# A minibinder against a Bacillota thiamine-binding protein domain-containing protein

The starting design is a 76-residue minibinder that lays two helices against its target, a thiamine-binding protein domain-containing protein from Bacillota. All structures and binding effects described here are computed, not measured.

Target sequence: MAVLQINVTPLGTEESSISSFVSEACKIARDKGLKFEVNPMSTVIEGHQSELFDVAQKMHEMPFQMGANRVITSITIDERTDKQTDMENMVEAVTQKLD

Starting design: SPEEEKNKRLLARVERNIPRAERLIRRTEGEYHEAKKNGADDAEDLEIEVVQLKTQRYMLQYVEKELREKLKKQQQ

Folding the sequences together gives this model.
């Protein structure tokens, strides 16, 4: 199990298109049954590594279908094999280290 | 129910995060307007950051709406 932190910024489109992207992006994660949490600066998703990369790719590509002409995406993946990783532990550790 | 209590906790988290997101947007918009006024080279980066933060606020608002609808059904 891994945790992926993602931020997708669609550019070159109207604000109304951003809200449509948001609903479709959330559906991508929910359709795969993945647990996710939205924060002010990013979205955190828990799952198997291959699923996380697949979801990230789809979230990046979606805004182009909705009128964006530029998409900037930031991704951080955290995976370890010596103990269990989940969103709550990962978000807590990263948040405490920011600032 | 356990699912209802989970959704209440998630909603409370989202409700706390929305005003945080709005404060970040306002602060970054202010920085953008100052950079634009001064002709600073980082104005475009700040404009992109404003779009980034607004996108996340829309995601928070979408999840808030979903959770409120789920709780409404669970409480009927």
């Amino acid at each position: 199990m891994a945790v992926l932190q993602i931020n997708v910024t669609p550019l070159g489109t109207e604000e109304s298109s951003i809200s449509s992207f948001v609903s479709e992006a959330c559906k991508i994660a929910r359709d795969k049954g993945l647990k996710f949490e939205v924060n002010p600066m990013s979205t955190v998703i828990e799952g198997h590594q291959s699923e996380l990369f697949d979801v990230a790719q789809k979230m990046h590509e979606m805004p182009f279908q909705m009128g964006a002409n530029r998409v900037i995406t930031s991704i951080t993946i955290d995976e370890r094999t010596d103990k269990q990783t989940d969103m709550e532990n990962m978000v807590e550790a990263v948040t405490q280290k920011l600032d | 129910s356990p699912e209802e209590e989970k959704n209440k906790r998630l909603l409370a988290r989202v409700e706390r995060n929305i005003p945080r997101a709005e404060r970040l947007i306002r602060r970054t918009e202010g920085e953008y307007h100052e950079a634009k006024k001064n002709g600073a080279d980082d104005a475009e980066d700040l404009e992109i950051e404003v779009v980034q933060l607004k996108t996340q606020r829309y995601m928070l608002q979408y999840v808030e709406k979903e959770l409120r609808e789920k709780l409404k059904k669970q409480q009927q």

The binder's second helix makes most of the interface, running across the target's strands and along the target helix bearing Ile18, Val22 and Cys26. Toward either end, binder Glu44 and Glu66 form salt bridges with target Arg70 and Arg30, respectively. On the binder's first helix, Asn17 and Ala21 rest against target Pro40 in a loop, and Arg13 pairs with target Glu37.

## I48L and Q56I

Together, I48L and Q56I are expected to lower affinity for the target sharply. In the starting design, binder Ile48 lies against target Leu11 and Ile72, while binder Gln56 hydrogen-bonds to target Thr43 and the backbone of Asn39 and Ser42. The candidate cannot be placed reliably, so its contacts are unknown. An isoleucine side chain cannot make those hydrogen bonds, a plausible cause, though I48L may contribute. Neither mutation is kept.

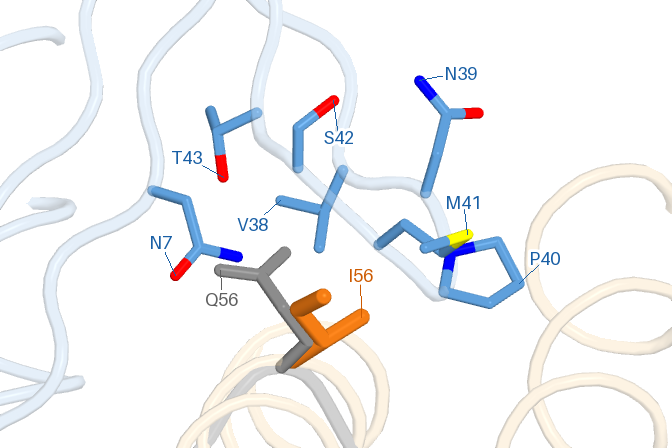
Q56I, overlaid on the starting pose near target Asn39, Ser42 and Thr43, with the old side chain gray, the new one orange and target residues blue. The close-ups each come from a single predicted structure, whose polar contacts are dashed; some don't hold up in repeat predictions, and the text doesn't count them.

## E44S and E66Q

The predicted consequence of E44S and E66Q for complex formation is little difference. Binder Ser44 gives up the salt bridge to target Arg70, and binder Gln66 only grazes target Arg30. These peripheral charge pairs seem dispensable, perhaps because water competes for them. The starting design remains the running best.

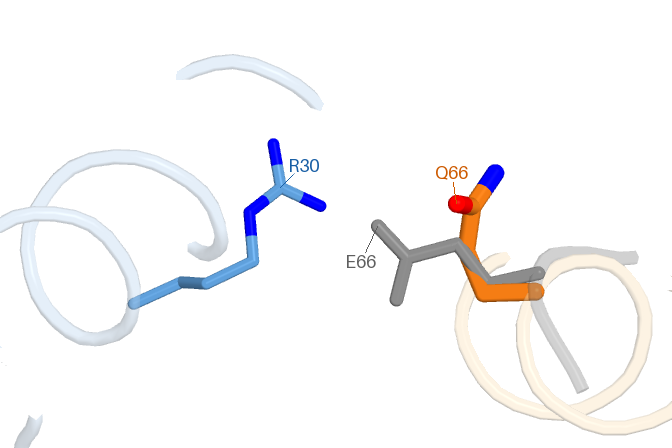
E66Q beside target Arg30.

## R13Q and I48L

The pair R13Q and I48L is predicted to fall far short of the running best. Binder Gln13 trades a salt bridge with target Glu37 for a hydrogen bond. Binder Leu48 still meets target Leu11 and Ile72, but nearby binder Glu44 loses its bridge to target Arg70. Both candidates carrying I48L fare badly, which casts suspicion on leucine's different branching without isolating it. Both mutations are dropped.

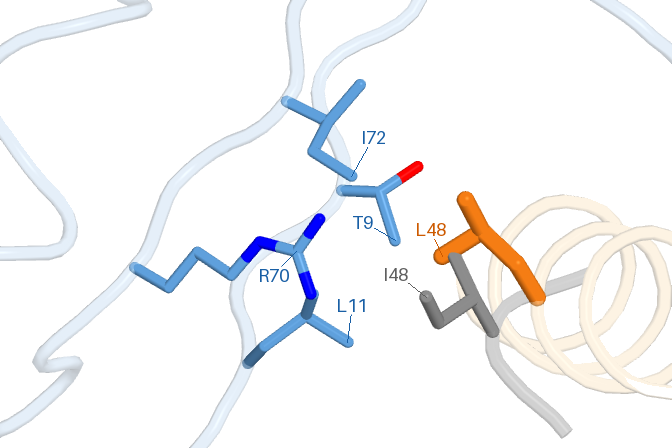
I48L among target Thr9, Leu11, Arg70 and Ile72.

## V51I

With V51I in place, the modelled binder appears to match the running best. Both side chains sit against target Thr9 and Leu11. The strand seems to have room for the extra carbon but offers it no new partner, and binder Val51 stays.

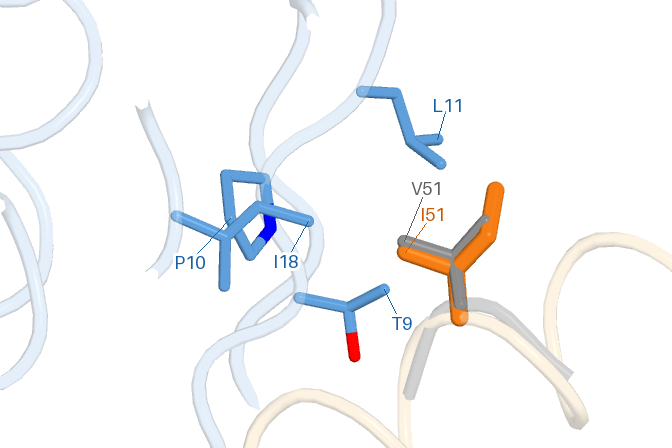
V51I near target Thr9, Pro10, Leu11 and Ile18.

## L24Q and E66L

The L24Q and E66L mutations reduce predicted affinity for the target. Binder Gln24 loses leucine's faint contact with target Pro40 and Met41, and binder Leu66 cannot form the salt bridge to target Arg30. Since losing that bridge is tolerated in the E66Q candidate, the cost more likely comes from a polar residue at 24 or an exposed leucine at 66. Neither is kept.

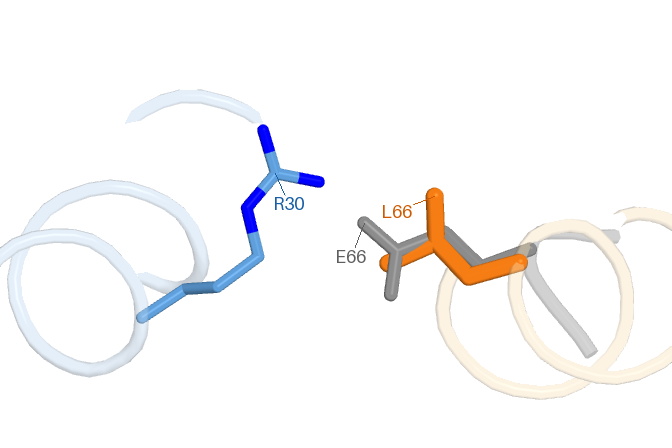
E66L beside target Arg30.

## R20T and M59F

In computed binding, the R20T and M59F candidate outperforms the running best. Binder Met59 reaches target Val22 and Val38; Phe59 keeps both and adds target Phe21, Ala25 and Cys26. Its ring plausibly fills the hydrophobic space between the target's helix and strand more completely. Binder Thr20 also settles against target Pro40, which arginine only brushes, so the credit cannot be assigned to either alone. Although binder Tyr58 loses some packing with target Glu15, both mutations are carried forward.

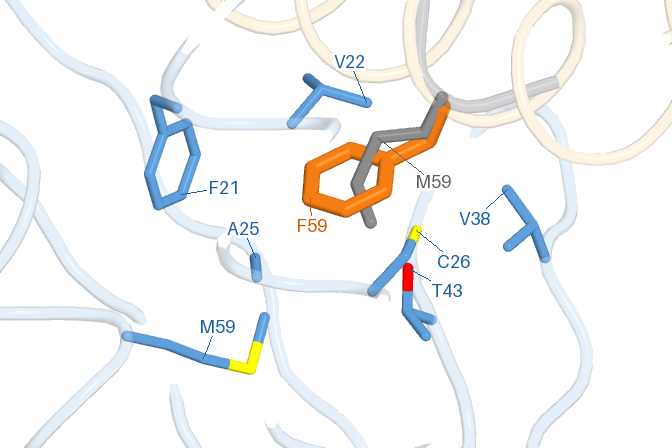
Binder M59F among target Phe21, Val22, Ala25, Cys26 and Val38.

## E15L

E15L in the binder is expected to leave affinity for the target intact. Neither glutamate nor leucine engages the target consistently from this first-helix position, which fits the lack of effect. The mutation is not adopted.

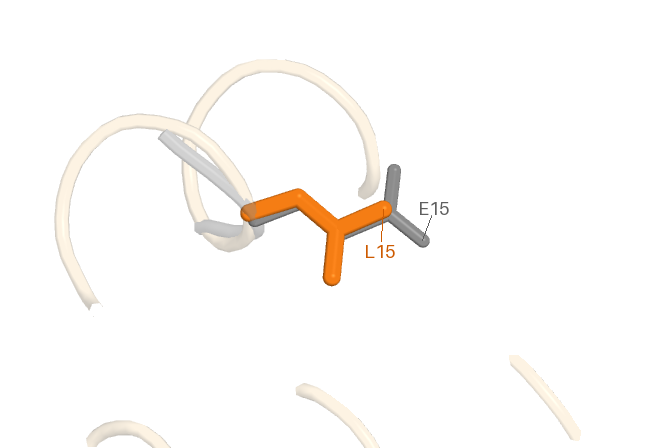
Binder E15L, with no target residue near enough to draw.

## L53M and L60Q

For complex formation, L53M and L60Q make little predicted difference. Binder Met53 loses a marginal contact with target Pro40 and Met41, while binder Gln60 holds target Val38 but lets go of Asn39 and Pro40. The first helix also loses packing against target Glu37 and Pro40. Gains elsewhere may compensate: binder Gln52 hydrogen-bonds to target Asn7, and binder Lys54 and Arg57 engage target Glu15. The running best is unchanged.

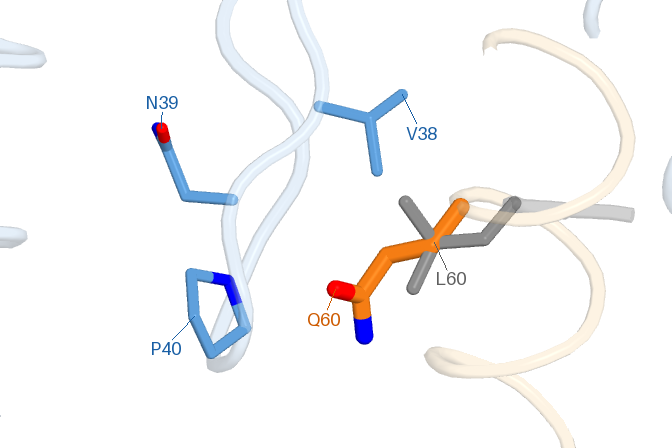
L60Q beside target Val38, Asn39 and Pro40.

## Y58L

Set against the running best, Y58L is predicted to come out ahead. Binder Tyr58 hydrogen-bonds to target Glu15 and lies across Ile18, Ser19 and Val22, whereas leucine keeps only Ile18. Binder Thr55 also loses contact with target Phe21. These losses do not explain the gain, though leucine's stronger preference for helices may help. Y58L is carried forward.

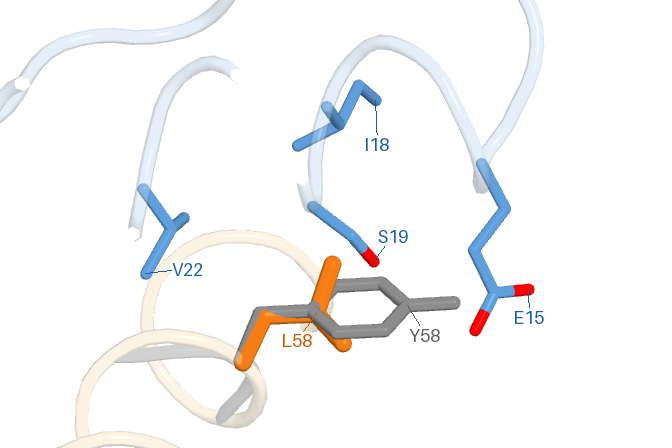
Y58L near target Glu15, Ile18, Ser19 and Val22.

## N17I and V63I

With N17I and V63I in place, the modelled binder appears to underperform the running best by a wide margin. Binder Ile17 stays on target Pro40, and binder Ile63 sits more firmly against target Phe36 and Val38. Around them, binder Thr20 leaves target Pro40, binder Leu10 replaces Arg13 in packing against target Glu37, and Arg13 gains a salt bridge to target Glu92. The bulkier side chains may displace the first helix, but their effects cannot be separated. Both are dropped.

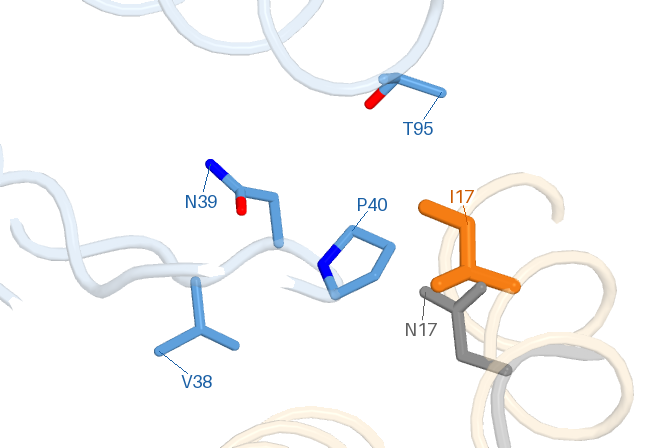
N17I near target Val38, Asn39, Pro40 and Thr95.

## N17Q and F59H

The N17Q and F59H mutations greatly reduce predicted affinity. In the running best, binder Asn17 touches target Pro40 and binder Phe59 occupies the hydrophobic patch around target Val22 and Val38. No dependable arrangement emerges for the candidate. Burying a polar histidine in that patch is probably costly, although both candidates that alter Asn17 do poorly, so N17Q may share the blame. Neither is kept.

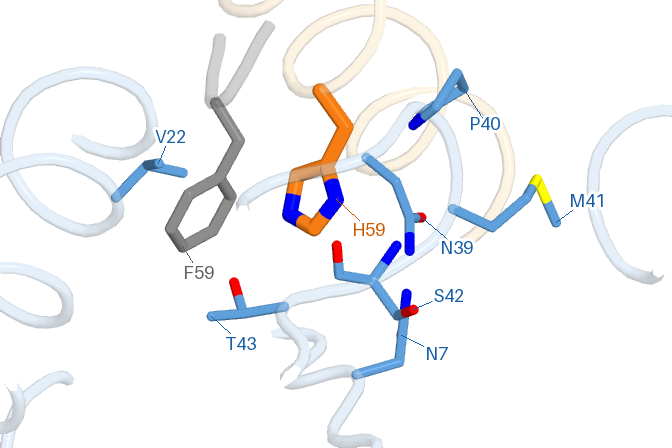
F59H with target residues including Val22, Asn39, Pro40 and Thr43.

## E49K and Q52G

The E49K and Q52G candidate's computed binding surpasses that of the running best. Binder position 49 has no lasting contact with the target before or after. Binder Gln52 rests on target Asn7 and Thr9, which glycine scarcely reaches. Removing the side chain might let the helix seat more comfortably on the strand, or the charge reversal might help indirectly; the contacts do not settle it. Both mutations are carried forward.

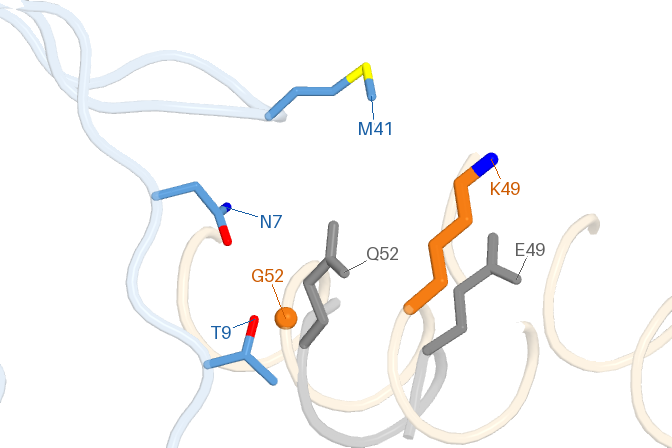
Q52G and E49K near target Asn7, Thr9 and Met41.

## Q61R

Q61R in the binder is expected to leave affinity about where it is. Neither glutamine nor arginine holds a contact with the target, so the added charge apparently finds no partner there. Binder Gln61 stays.

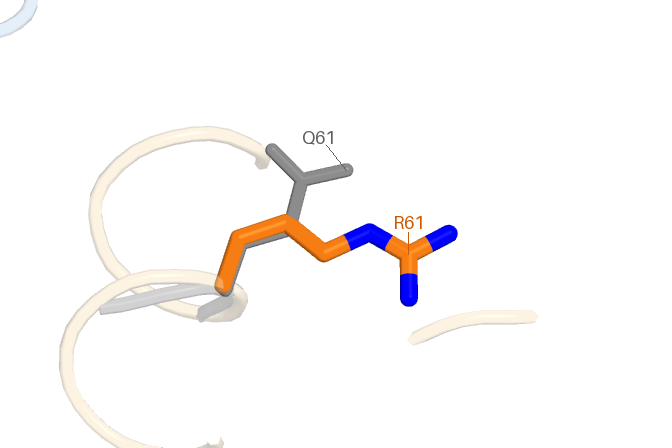
Q61R, with no target residue within drawing range.

## Q61R and K73A

Combining Q61R with K73A has no appreciable predicted consequence for complex formation. Both binder positions stay clear of the target. As Q61R alone is neutral, trimming Lys73 seems to matter little too, and neither mutation is adopted.

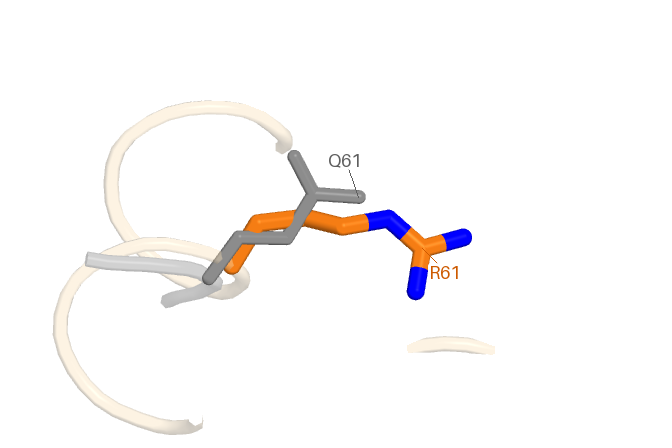
Q61R in the candidate that also carries K73A, with no target residue close enough to show.

## Y32H and Q75A

The pair Y32H and Q75A is predicted to stand level with the running best. These binder positions, one on each helix, lie outside the interface with either side chain, which probably accounts for the result. The running best is retained.

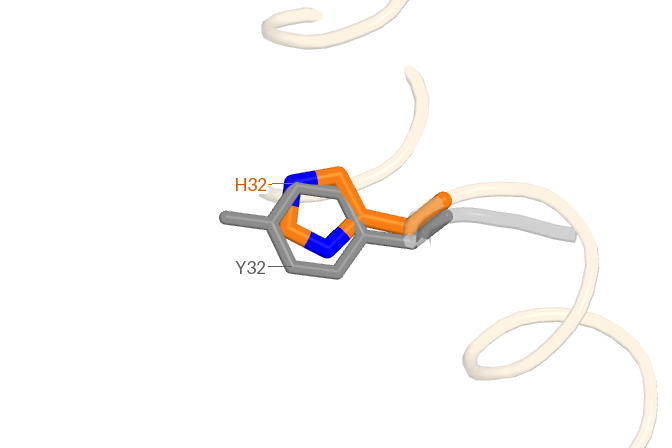
Y32H, with no target residue near enough to appear.

## L24T and L60F

With L24T and L60F in place, the modelled binder appears to fall far behind the running best. Binder Leu24 by now rests against target Met41 and Leu98, and threonine loses both. At binder position 60, leucine meets target Val38 and Asn39, while phenylalanine keeps Val38 and extends to Pro40, Met41 and Ser42.

The ring may crowd this loop: binder Thr20 and Ala21 leave target Pro40, and binder Gln56 loses its hydrogen bond to the target's Asn39 backbone. Binder Leu10 and Val14 gain strand contacts, but binder Lys6 approaches the like-charged target Lys35. Either mutation could drive the loss, and neither is kept.

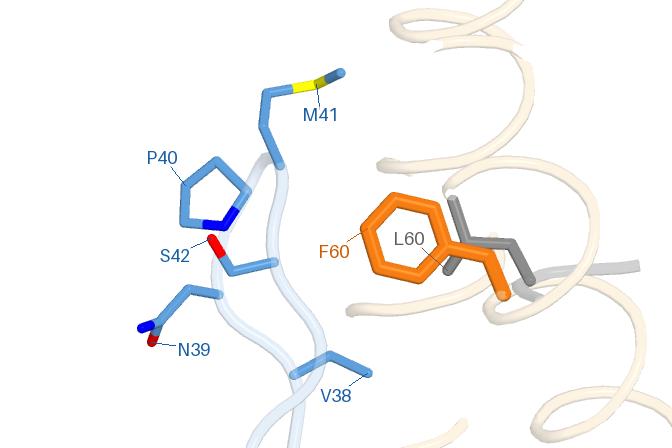
L60F beside target Val38 through Ser42.

## The final design

The overall best carries R20T, E49K, Q52G, Y58L and M59F. It is predicted to bind far better than the starting design, and its interface is modelled with confidence.

Final design: SPEEEKNKRLLARVERNIPTAERLIRRTEGEYHEAKKNGADDAEDLEIKVVGLKTQRLFLQYVEKELREKLKKQQQ

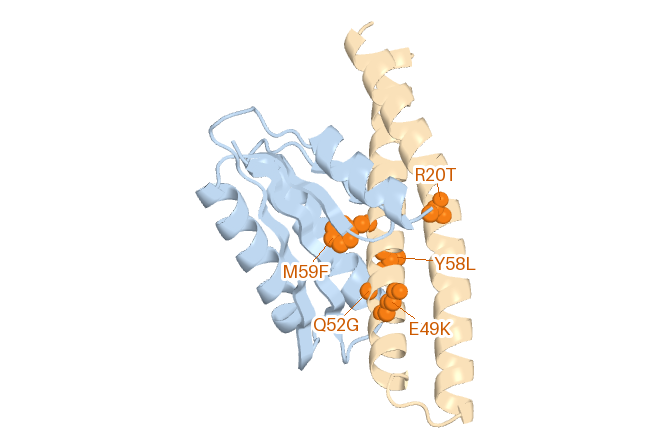
The final complex, with the target pale blue, the binder pale orange and side chains that differ from the start as orange spheres.

## What this target wants from a binder

The predictions favor a helix that presents hydrophobic side chains to the target's helix and strands. Binder Phe59 fills the patch around target Val22, Cys26 and Val38, binder Leu58 meets target Ile18, and binder Ile48 and Val51 cover target Leu11, with isoleucine equally acceptable at 51. Amid these, binder Gln56 supplies hydrogen bonds on either side of the target's Pro40 loop. The first helix holds that loop with compact residues at 17, 20 and 21 and leucine at 24, while binder Arg13 pairs with target Glu37. Phe59 is favored together with Thr20, and Gly52 together with Lys49; among the binder's gains, only Leu58 is tested alone.

The predictions are largely indifferent to the mutations tried outside the interface and to replacing binder Glu44 and Glu66 with neutral polar residues. With the caution that each comes from a paired mutation, they argue against these binder changes: polar residues at 24 or 59, loss of hydrogen bonding at 56, leucine at 48, loss of the charge at 13, and extra bulk at 17, 60 or 63.